Our target is an HTH luxR-type domain-containing protein from Pseudomonadota: MLARESADISAMIGLIGTQDFGQALDRMLRSVTSFDLSVAFAYPYDARPIVLHDGYTAKVSASALSAYLGGAYLLDPFYVACSAGQPAGLWRMRELAPDRFFQSDFSSSAEVHPCVSMESGVLVEEVGFVIPLDGGLQATYSLMRGRGGQPFSEAELERLRVYEPIVREAVRSNWRQHGRSFAPPPSEEGDNVMEAAFDSLCSDRLTKQQRNIVRLILRGHSNLSIGKVMNIAEGTVRIHRKNIYRRLGISSQGALFRIFIDHLNGRQLY

Our starting design is a minibinder of 82 residues: NEGETDSERLIRIYKEIIRESNRMLDAGVFDYDDDFEDDPDLTPEEKAAIREANEIFHRLRDMLLYTLKQIFLAETLEARES

Here is the predicted structure of the unmutated complex.
């Protein structure tokens, strides 16, 4: 271990429990690899995420966090993976969700581009540490590279994985010291466009529990995964799905997807 | 397109995903039972064709959701830069 790396680790450990902890994490990992932005959240799942660290630029941070807390977290592959019990470790975002989508035969659709997320997104890549917290919560600590950069190489990920146990235990320690003092983020009424869209989907036909199952289906959860999230048997999930479909007058997830698309169009989202 | 902002490009792509999704839904590509693997009346060949359609369905859904996330991020960054 180089002396600078040891000094950065030591400095980070000394800042556990302080307001500067997140910046110390960034400084330590910037000695290992480059990244443009970082962010960390705790996920309570029955409430909006808690901001553990804001590593956006000062000019960006309020808007990016407001958008995320307002509903974009529901679309985040890390949030979805954590809610399904993703193991602790360092993961590429595309390992958890859409990058398989962009590297497959989907390009045979004449008008849909195969590299949408890689060529048209604002990030070239996001990687994140998934960290179990005390109290049944999980945290993520994400590192991001913008469009002008390159994806993280396997060598870079292997270097970051050397640090994963240190990051995991430091974040867990910081949470133990601050968990009770983290206030819920301030609520901004009417600012959660995506949360409102999911909440209003079929709101006149389905119960709250049924709508929660619909959200999980639309996010790609399997019956087994839904069962784990809701702490019920897979067979019980199949019964709930059939009852939901009966109430909606549909027979398939394709028909449910059309209802969702029509709902987005009806809200004039774009 | 030349001169597009990131959010404008992403919204155009979102609309293309919606149009393609509607085309495939209208063509009946996704008109199969969710539990098709358990259907004893389907041949192995029929199940294989449905698996292919189901993979396309998952890809469309994931692409739509991810593009929406990217639009929100792009709009956020553009608002702060103006």
């Amino acid at each position: 271990m180089l002396a600078r790396e040891s000094a950065d680790i030591s400095a980070m450990i000394g800042l556990i429990g302080t307001q500067d902890f997140g910046q110390a994490l960034d400084r330590m990992l910037r000695s290992v690899t480059s990244f443009d932005l970082s962010v960390a959240f705790a996920y309570p799942y029955d409430a909006r995420p808690i901001v553990l660290h804001d590593g956006y630029t000062a000019k960006v941070s309020a808007s990016a966090l407001s958008a995320y807390l307002g509903g974009a977290y529901l679309l985040d592959p890390f949030y979805v993976a954590c809610s399904a019990g993703q193991p602790a470790g360092l993961w590429r975002m595309r390992e958890l969700a859409p990058d398989r989508f962009f590297q497959s035969d989907f390009s045979s659709s004449a008008e849909v581009h195969p590299c949408v997320s890689m060529e048209s997104g604002v990030l070239v890549e996001e990687v994140g540490f998934v960290i179990p917290l005390d109290g049944g919560l999980q945290a993520t600590y994400s590192l991001m590279r913008g469009r002008g950069g390159q994806p993280f190489s396997e060598a870079e990920l292997e270097r970051l994985r050397v640090y994963e146990p240190i990051v995991r235990e430091a974040v867990r320690s910081n949470w133990r010291q601050h968990g009770r003092s983290f206030a819920p983020p301030p609520s901004e009424e009417g600012d959660n466009v995506m949360e409102a869209a999911f909440d209003s989907l079929c709101s006149d036909r389905l119960t709250k529990q049924q709508r929660n199952i619909v959200r999980l289906i639309l996010r790609g959860h399997s019956n087994l995964s839904i069962g784990k999230v809701m702490n019920i048997a897979e067979g019980t999930v199949r019964i709930h799905r059939k009852n939901i479909y009966r109430r909606l007058g549909i027979s398939s997830q394709g028909a449910l997807f059309r209802i969702f698309i029509d709902h987005l169009n009806g809200r004039q989202l774009y | 397109n030349e001169g597009e902002t990131d959010s404008e490009r992403l919204i155009r792509i979102y609309k293309e995903i919606i149009r393609e999704s509607n085309r495939m839904l209208d063509a009946g590509v996704f008109d199969y039972d969710d539990d098709f693997e358990d259907d004893p009346d389907l041949t192995p060949e029929e199940k294989a064709a449905i698996r292919e359609a189901n993979e396309i369905f998952h890809r469309l859904r994931d692409m739509l959701l991810y593009t929406l996330k990217q639009i929100f991020l792009a709009e956020t960054l553009e608002a702060r830069e103006s």

The site is largely helical. The binder's two helices lie across hydrophobic target residues, including Phe106, Phe257 and Phe260, while the acidic loop between them faces the target's Arg238 and Arg241. Every structure here, and every gain, loss or tie, comes from computation rather than measurement. Each round mutates the best design so far, which we call the current lead.

We begin with Asp35Tyr, which on this prediction would make binding much weaker. Asp35 sits in the binder's loop and forms a salt bridge with the target's Arg238. Tyrosine removes that charge and adds a bulky ring. The lost pairing is a plausible cause, but the mutant cannot be placed reliably on the target, so its contacts are unknown.

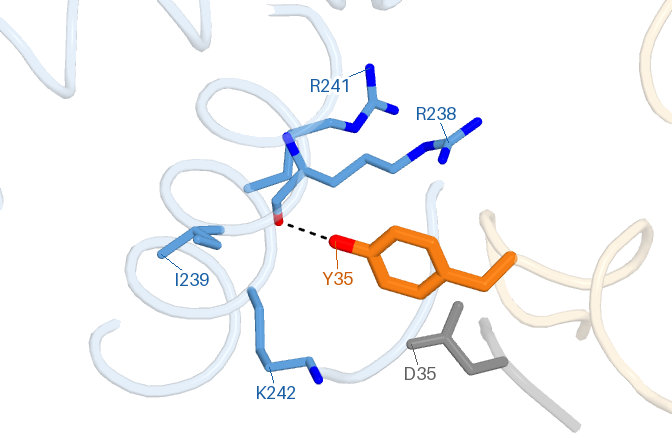
Asp35Tyr is shown with the old side chain in gray, the new one in orange, and target residues Arg238, Ile239, Arg241 and Lys242 in blue. The close-ups each come from a single predicted structure, whose polar contacts are dashed; the text counts only contacts that most of the models share.

Round two, Glu75Ile, probably gives a worse binder, as modelled. In the binder's second helix, Glu75 rests against the target's Tyr270 and hydrogen-bonds to it. Isoleucine still touches the tyrosine but cannot make that bond, and the binder's Ile71 loses its contact with Tyr270. This position may prefer a polar side chain.

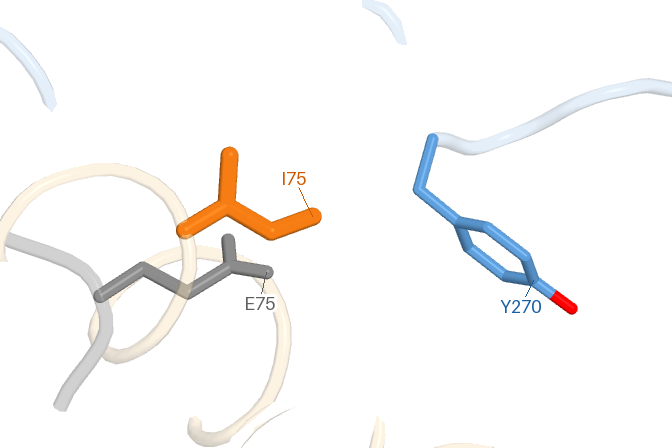
Glu75Ile appears beside the target's Tyr270.

For Leu77Met, in round three, the model reports essentially unaltered binding. Neither side chain makes a lasting target contact from this spot late in the second helix, which may explain the tie even though the pose shifts. The starting design remains the current lead.

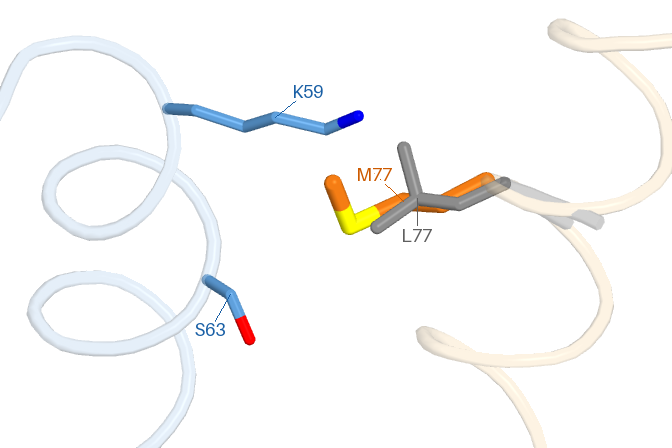
Leu77Met is drawn with target Lys59 and Ser63, the old binder overlaid on the new pose.

Round four combines Phe72Ala and Glu75Lys, which together are predicted to make binding stronger. In the second helix, Phe72 had no stable partner, whereas the small alanine sits against the target's Val193. Lys75 stays against target Tyr270 without glutamate's hydrogen bond, so that bond appears dispensable. The binder shifts, bringing its first helix against target Ala67, Gly70 and Gly71. We cannot divide the credit, and both mutations go into the current lead.

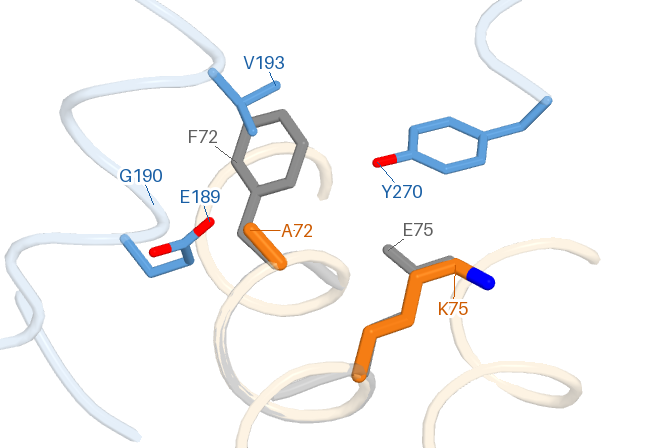
Phe72Ala and Glu75Lys are drawn with target Glu189, Gly190, Val193 and Tyr270, the old binder overlaid on the new pose.

Round five, Gln70Glu, is probably a neutral change, by this calculation. The second-helix glutamine hydrogen-bonds to the target's Tyr73, while glutamate only grazes target Glu111. The newly gained first-helix contacts disappear too, so the contacts alone don't explain the tie. We keep glutamine.

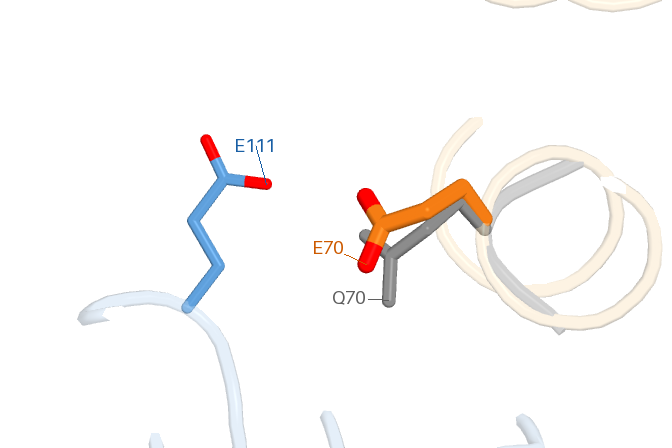
Gln70Glu is shown near target Glu111, the old binder overlaid on the new pose.

In round six, the model's output for Ile17Met is impaired binding. This first-helix residue trades the target's Phe106 for its Leu75, and the binder's Leu64 and Tyr66 lose contacts elsewhere. Branched isoleucine may hold the helices in place better than flexible methionine does.

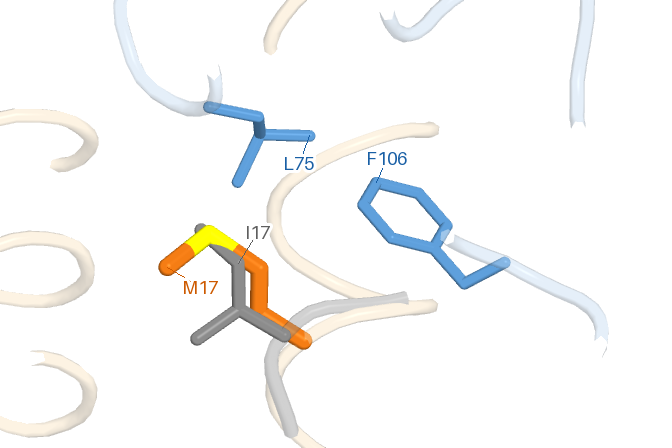
Ile17Met appears with target Leu75 and Phe106.

Round seven tries Phe57Met, which on this prediction would weaken binding. From the second helix, both side chains reach the target's Gln253 and Phe257, but with methionine the binder's Leu64 loses touch with target Phe257 and Phe260. Perhaps the flat, rigid phenyl ring fits this surface in a way that supports the packing nearby.

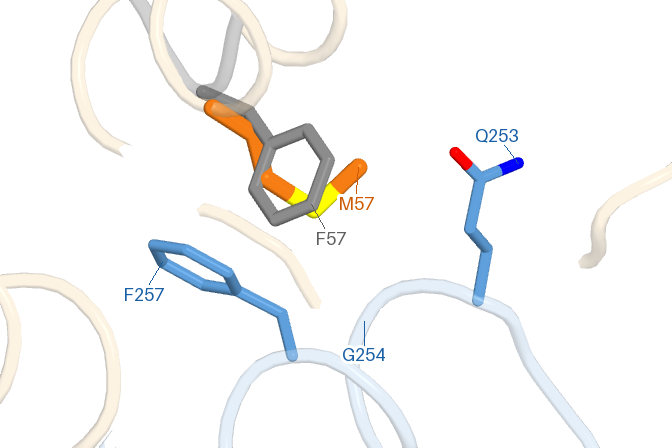
Phe57Met is drawn with target Gln253, Gly254 and Phe257, the old binder overlaid on the new pose.

Arg61Leu, in round eight, is expected to give a worse binder. Arg61, in the second helix, lies along the target's Leu218 and Phe257 and hydrogen-bonds to the Leu218 backbone. Leucine keeps that packing and adds target Phe260, but its side chain cannot donate a hydrogen bond. Extra hydrophobic contact apparently doesn't replace the polar anchor.

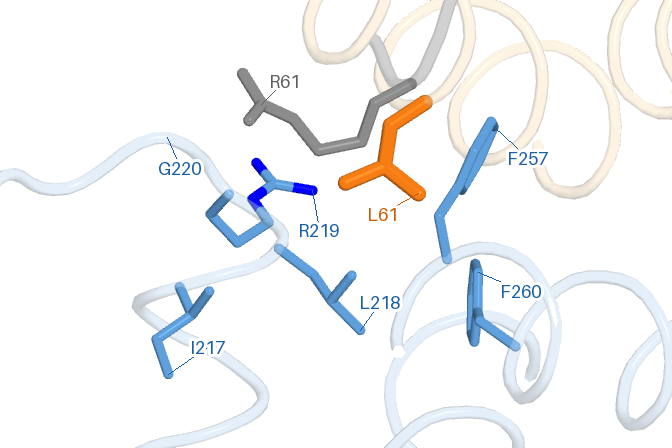
Arg61Leu is shown among target residues including Leu218, Phe257 and Phe260.

Round nine pairs Leu10Arg with Leu64Met, and the model returns severely impaired binding. In the first helix, Leu10 lies over the target's Gly70 and Gly71, whereas arginine meets target Ser66. In the second, Leu64 nestles among target Phe257, Phe260 and Leu264; methionine keeps only Phe257 of these and picks up Ile261. The binder shifts, and either mutation could be responsible.

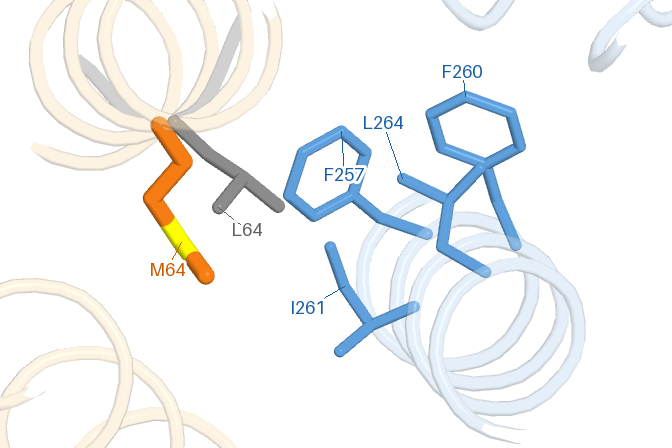
Leu64Met appears with target Phe257, Phe260, Ile261 and Leu264.

Round ten brings Asp62Ser, which is predicted to strengthen binding. Neither residue holds a target contact from this second-helix position, so the effect looks indirect. Next door, the binder's Arg61 gains a hydrogen bond to the backbone of target Arg219, and its Ile13 reaches target Val112, although its Tyr66 loses contacts. Removing a neighboring negative charge may free Arg61 to engage the target. Ser62 joins the current lead.

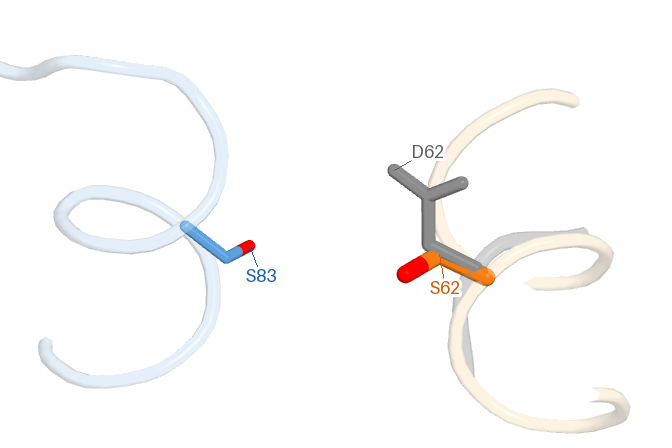
Asp62Ser is shown with the target's Ser83.

Round eleven, Arg9Tyr with Leu60His, probably makes a worse binder, as computed. Arg9, in the first helix, touches the target's Gly70, while tyrosine finds no lasting partner. In the second helix, leucine and histidine alike only brush target Phe257. The pose moves, and the binder's Asp38 loses its salt bridge to target Arg238. We can't tell which mutation matters more.

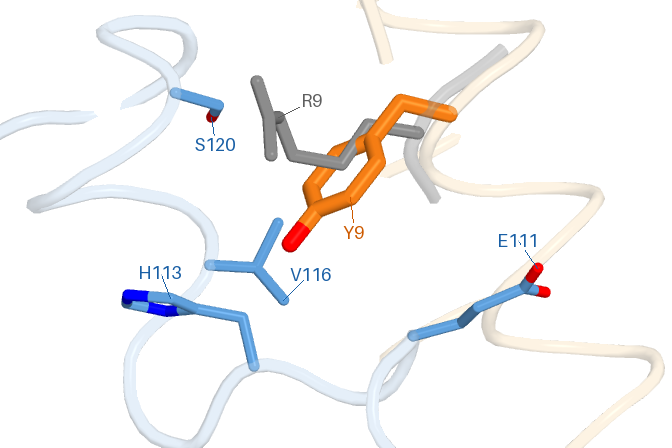
Arg9Tyr is drawn with target Glu111, His113, Val116 and Ser120, the old binder overlaid on the new pose.

For Asn22Gln, in round twelve, the model gives impaired binding. This first-helix asparagine just skims the target's Arg258 and Ile261, and the longer glutamine settles against Ile261. However, the binder loses the Asp38 salt bridge and the bond from Arg61 to target Arg219. A closer local contact seems to come at the expense of polar interactions elsewhere.

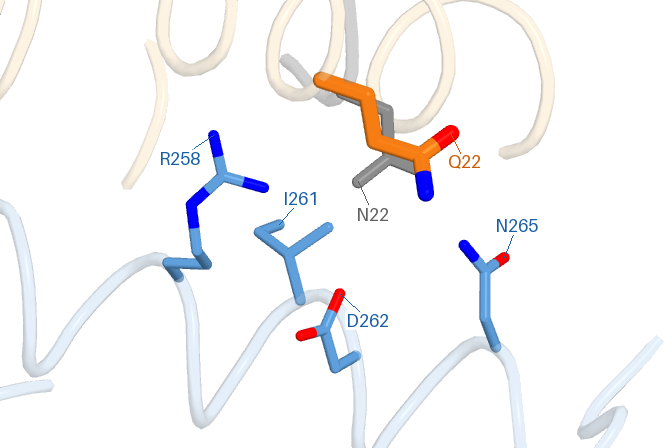
Asn22Gln appears with target Arg258, Ile261, Asp262 and Asn265.

Round thirteen tries Asn22Gln together with Ala72Met, and on this prediction binding would be far weaker. Gln22 again meets the target's Ile261. Where Ala72 touched only target Val193, methionine also reaches Met194, Ala197, Leu264 and Leu269. But the binder shifts, and its Ile11 and Tyr14 come away from target Tyr270. Since Asn22Gln alone costs less, methionine probably adds to the damage, perhaps by acting as a wedge.

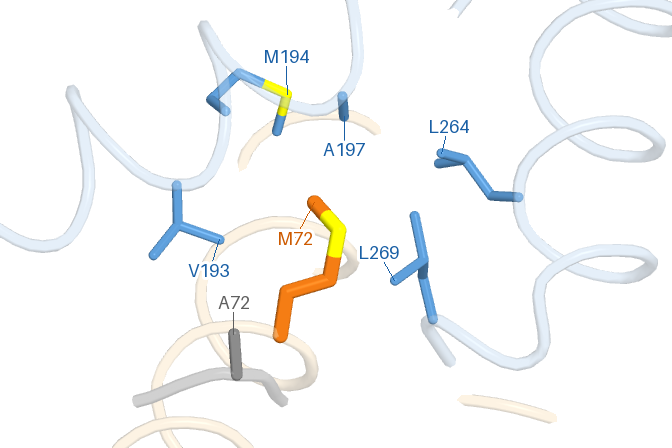
Ala72Met is drawn with target Val193, Met194, Ala197, Leu264 and Leu269, the old binder overlaid on the new pose.

In round fourteen, Glu55Ala with Arg61Lys is expected to give a poorer binder. Alanine gives up the contact that Glu55, in the second helix, made with the target's Pro98. Lysine keeps the positive charge, but in a shifted pose it bonds to the target backbone at Ile217 instead of Leu218 and Arg219. Arginine's broad, forked tip may matter here, as the leucine result also suggests, though this pair doesn't isolate it.

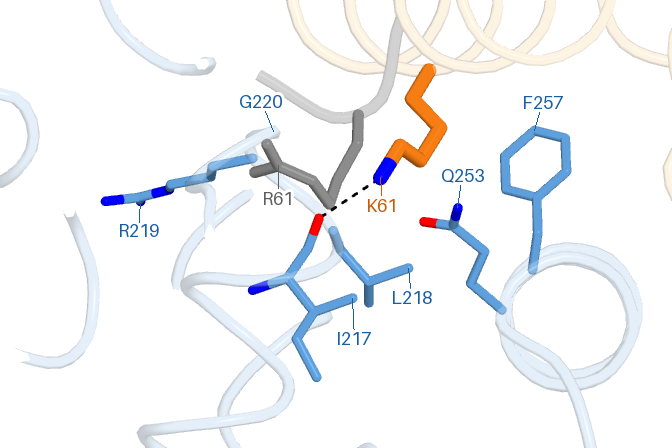
Arg61Lys is shown among target residues including Ile217, Leu218, Arg219 and Phe257.

The model's output for round fifteen, Met24Glu with Phe57Trp, is greatly impaired binding. Met24, in the first helix, hardly reaches the target's Ser104, and glutamate has no regular partner. Tryptophan keeps target Phe257 but loses Gln253, the pose shifts, and the binder's Asp34 loses its hydrogen bond to target Tyr245. The larger ring may fit poorly, although the new charge could contribute.

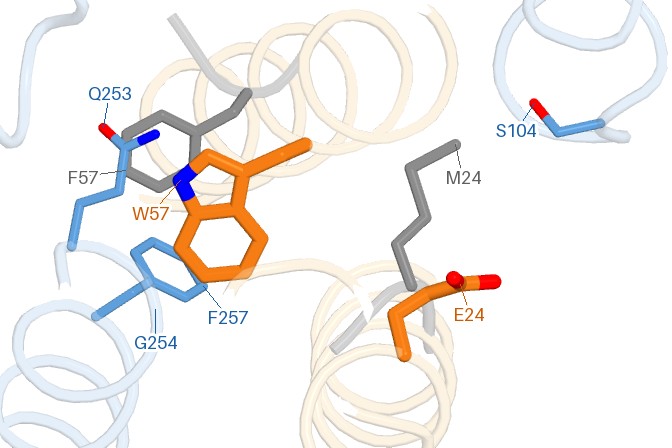
Phe57Trp and Met24Glu appear with target Ser104, Gln253, Gly254 and Phe257.

Round sixteen combines Met63Gln and Gln70Glu, which are predicted to leave binding about the same. In the current lead's second helix, Met63 lies against the target's Leu74, Leu75, Phe101 and Phe106, while Gln70 hydrogen-bonds to target Tyr73 and the Arg48 backbone. Neither replacement keeps a lasting contact, and the structures don't tell us why that costs so little. We carry neither forward.

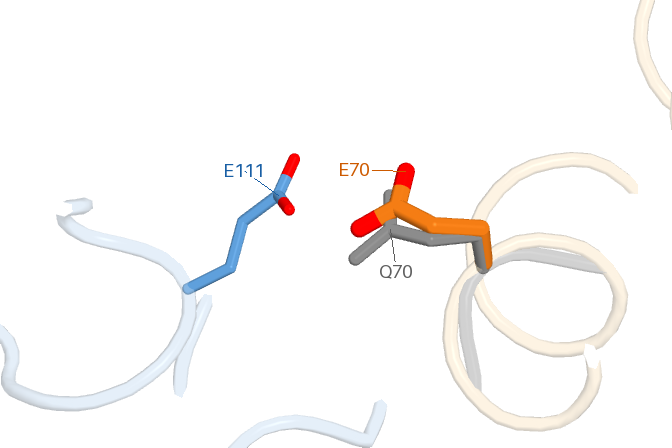
Gln70Glu is drawn with target Glu111, the old binder overlaid on the new pose.

Round seventeen, Glu16Ala with Leu64Ile, probably gives a much worse binder, as modelled. Glu16, in the first helix, rests on the target's Phe106 and Val112, whereas alanine scarcely reaches Phe106. Ile64 keeps target Phe257 and Phe260 but loses Leu264, and the binder's Asp38 salt bridge goes as well. Lost reach at either position could account for the drop.

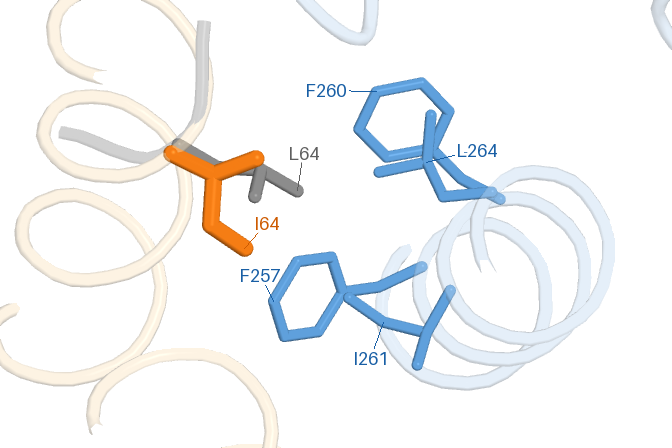
Leu64Ile is shown with target Phe257, Phe260, Ile261 and Leu264.

The best design overall carries Asp62Ser, Phe72Ala and Glu75Lys, has a confidently modelled interface, and is predicted to bind far better than the start: NEGETDSERLIRIYKEIIRESNRMLDAGVFDYDDDFEDDPDLTPEEKAAIREANEIFHRLRSMLLYTLKQIALAKTLEARES

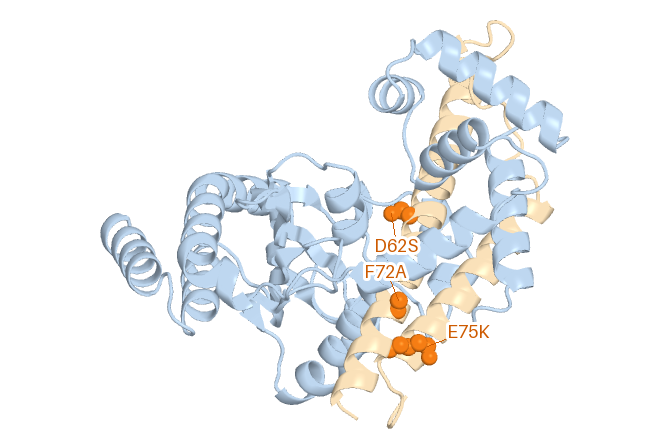
The whole final complex has the target in pale blue and the binder in pale orange, with orange spheres marking the side chains changed by Asp62Ser, Phe72Ala and Glu75Lys.

So what does this target want from a binder? The predictions favor closely fitted hydrophobic side chains: the binder's Phe57 and Leu64 against the target helix bearing Phe257, and its Ile17 against target Phe106. The case for Leu64 is less direct, since it changes only alongside other mutations.

They also favor specific polar anchors. One is arginine at binder position 61, bonding to the target backbone, with serine rather than aspartate beside it. Another is the acidic loop, where the binder's Asp34, Asp35 and Asp38 meet target Arg241 and Arg238. Farther along the binder, a small alanine at 72 and a long, polar lysine at 75 are favored as a pair, while positions 63, 70 and 77 tolerate the replacements tried.

What the predictions discourage is trading the binder's Asp35 or Arg61 for an uncharged, more hydrophobic residue, treating hydrophobic side chains as interchangeable, and lengthening its residues 22 and 72. On this target, they favor keeping the existing anchors seated over adding contact at any one spot.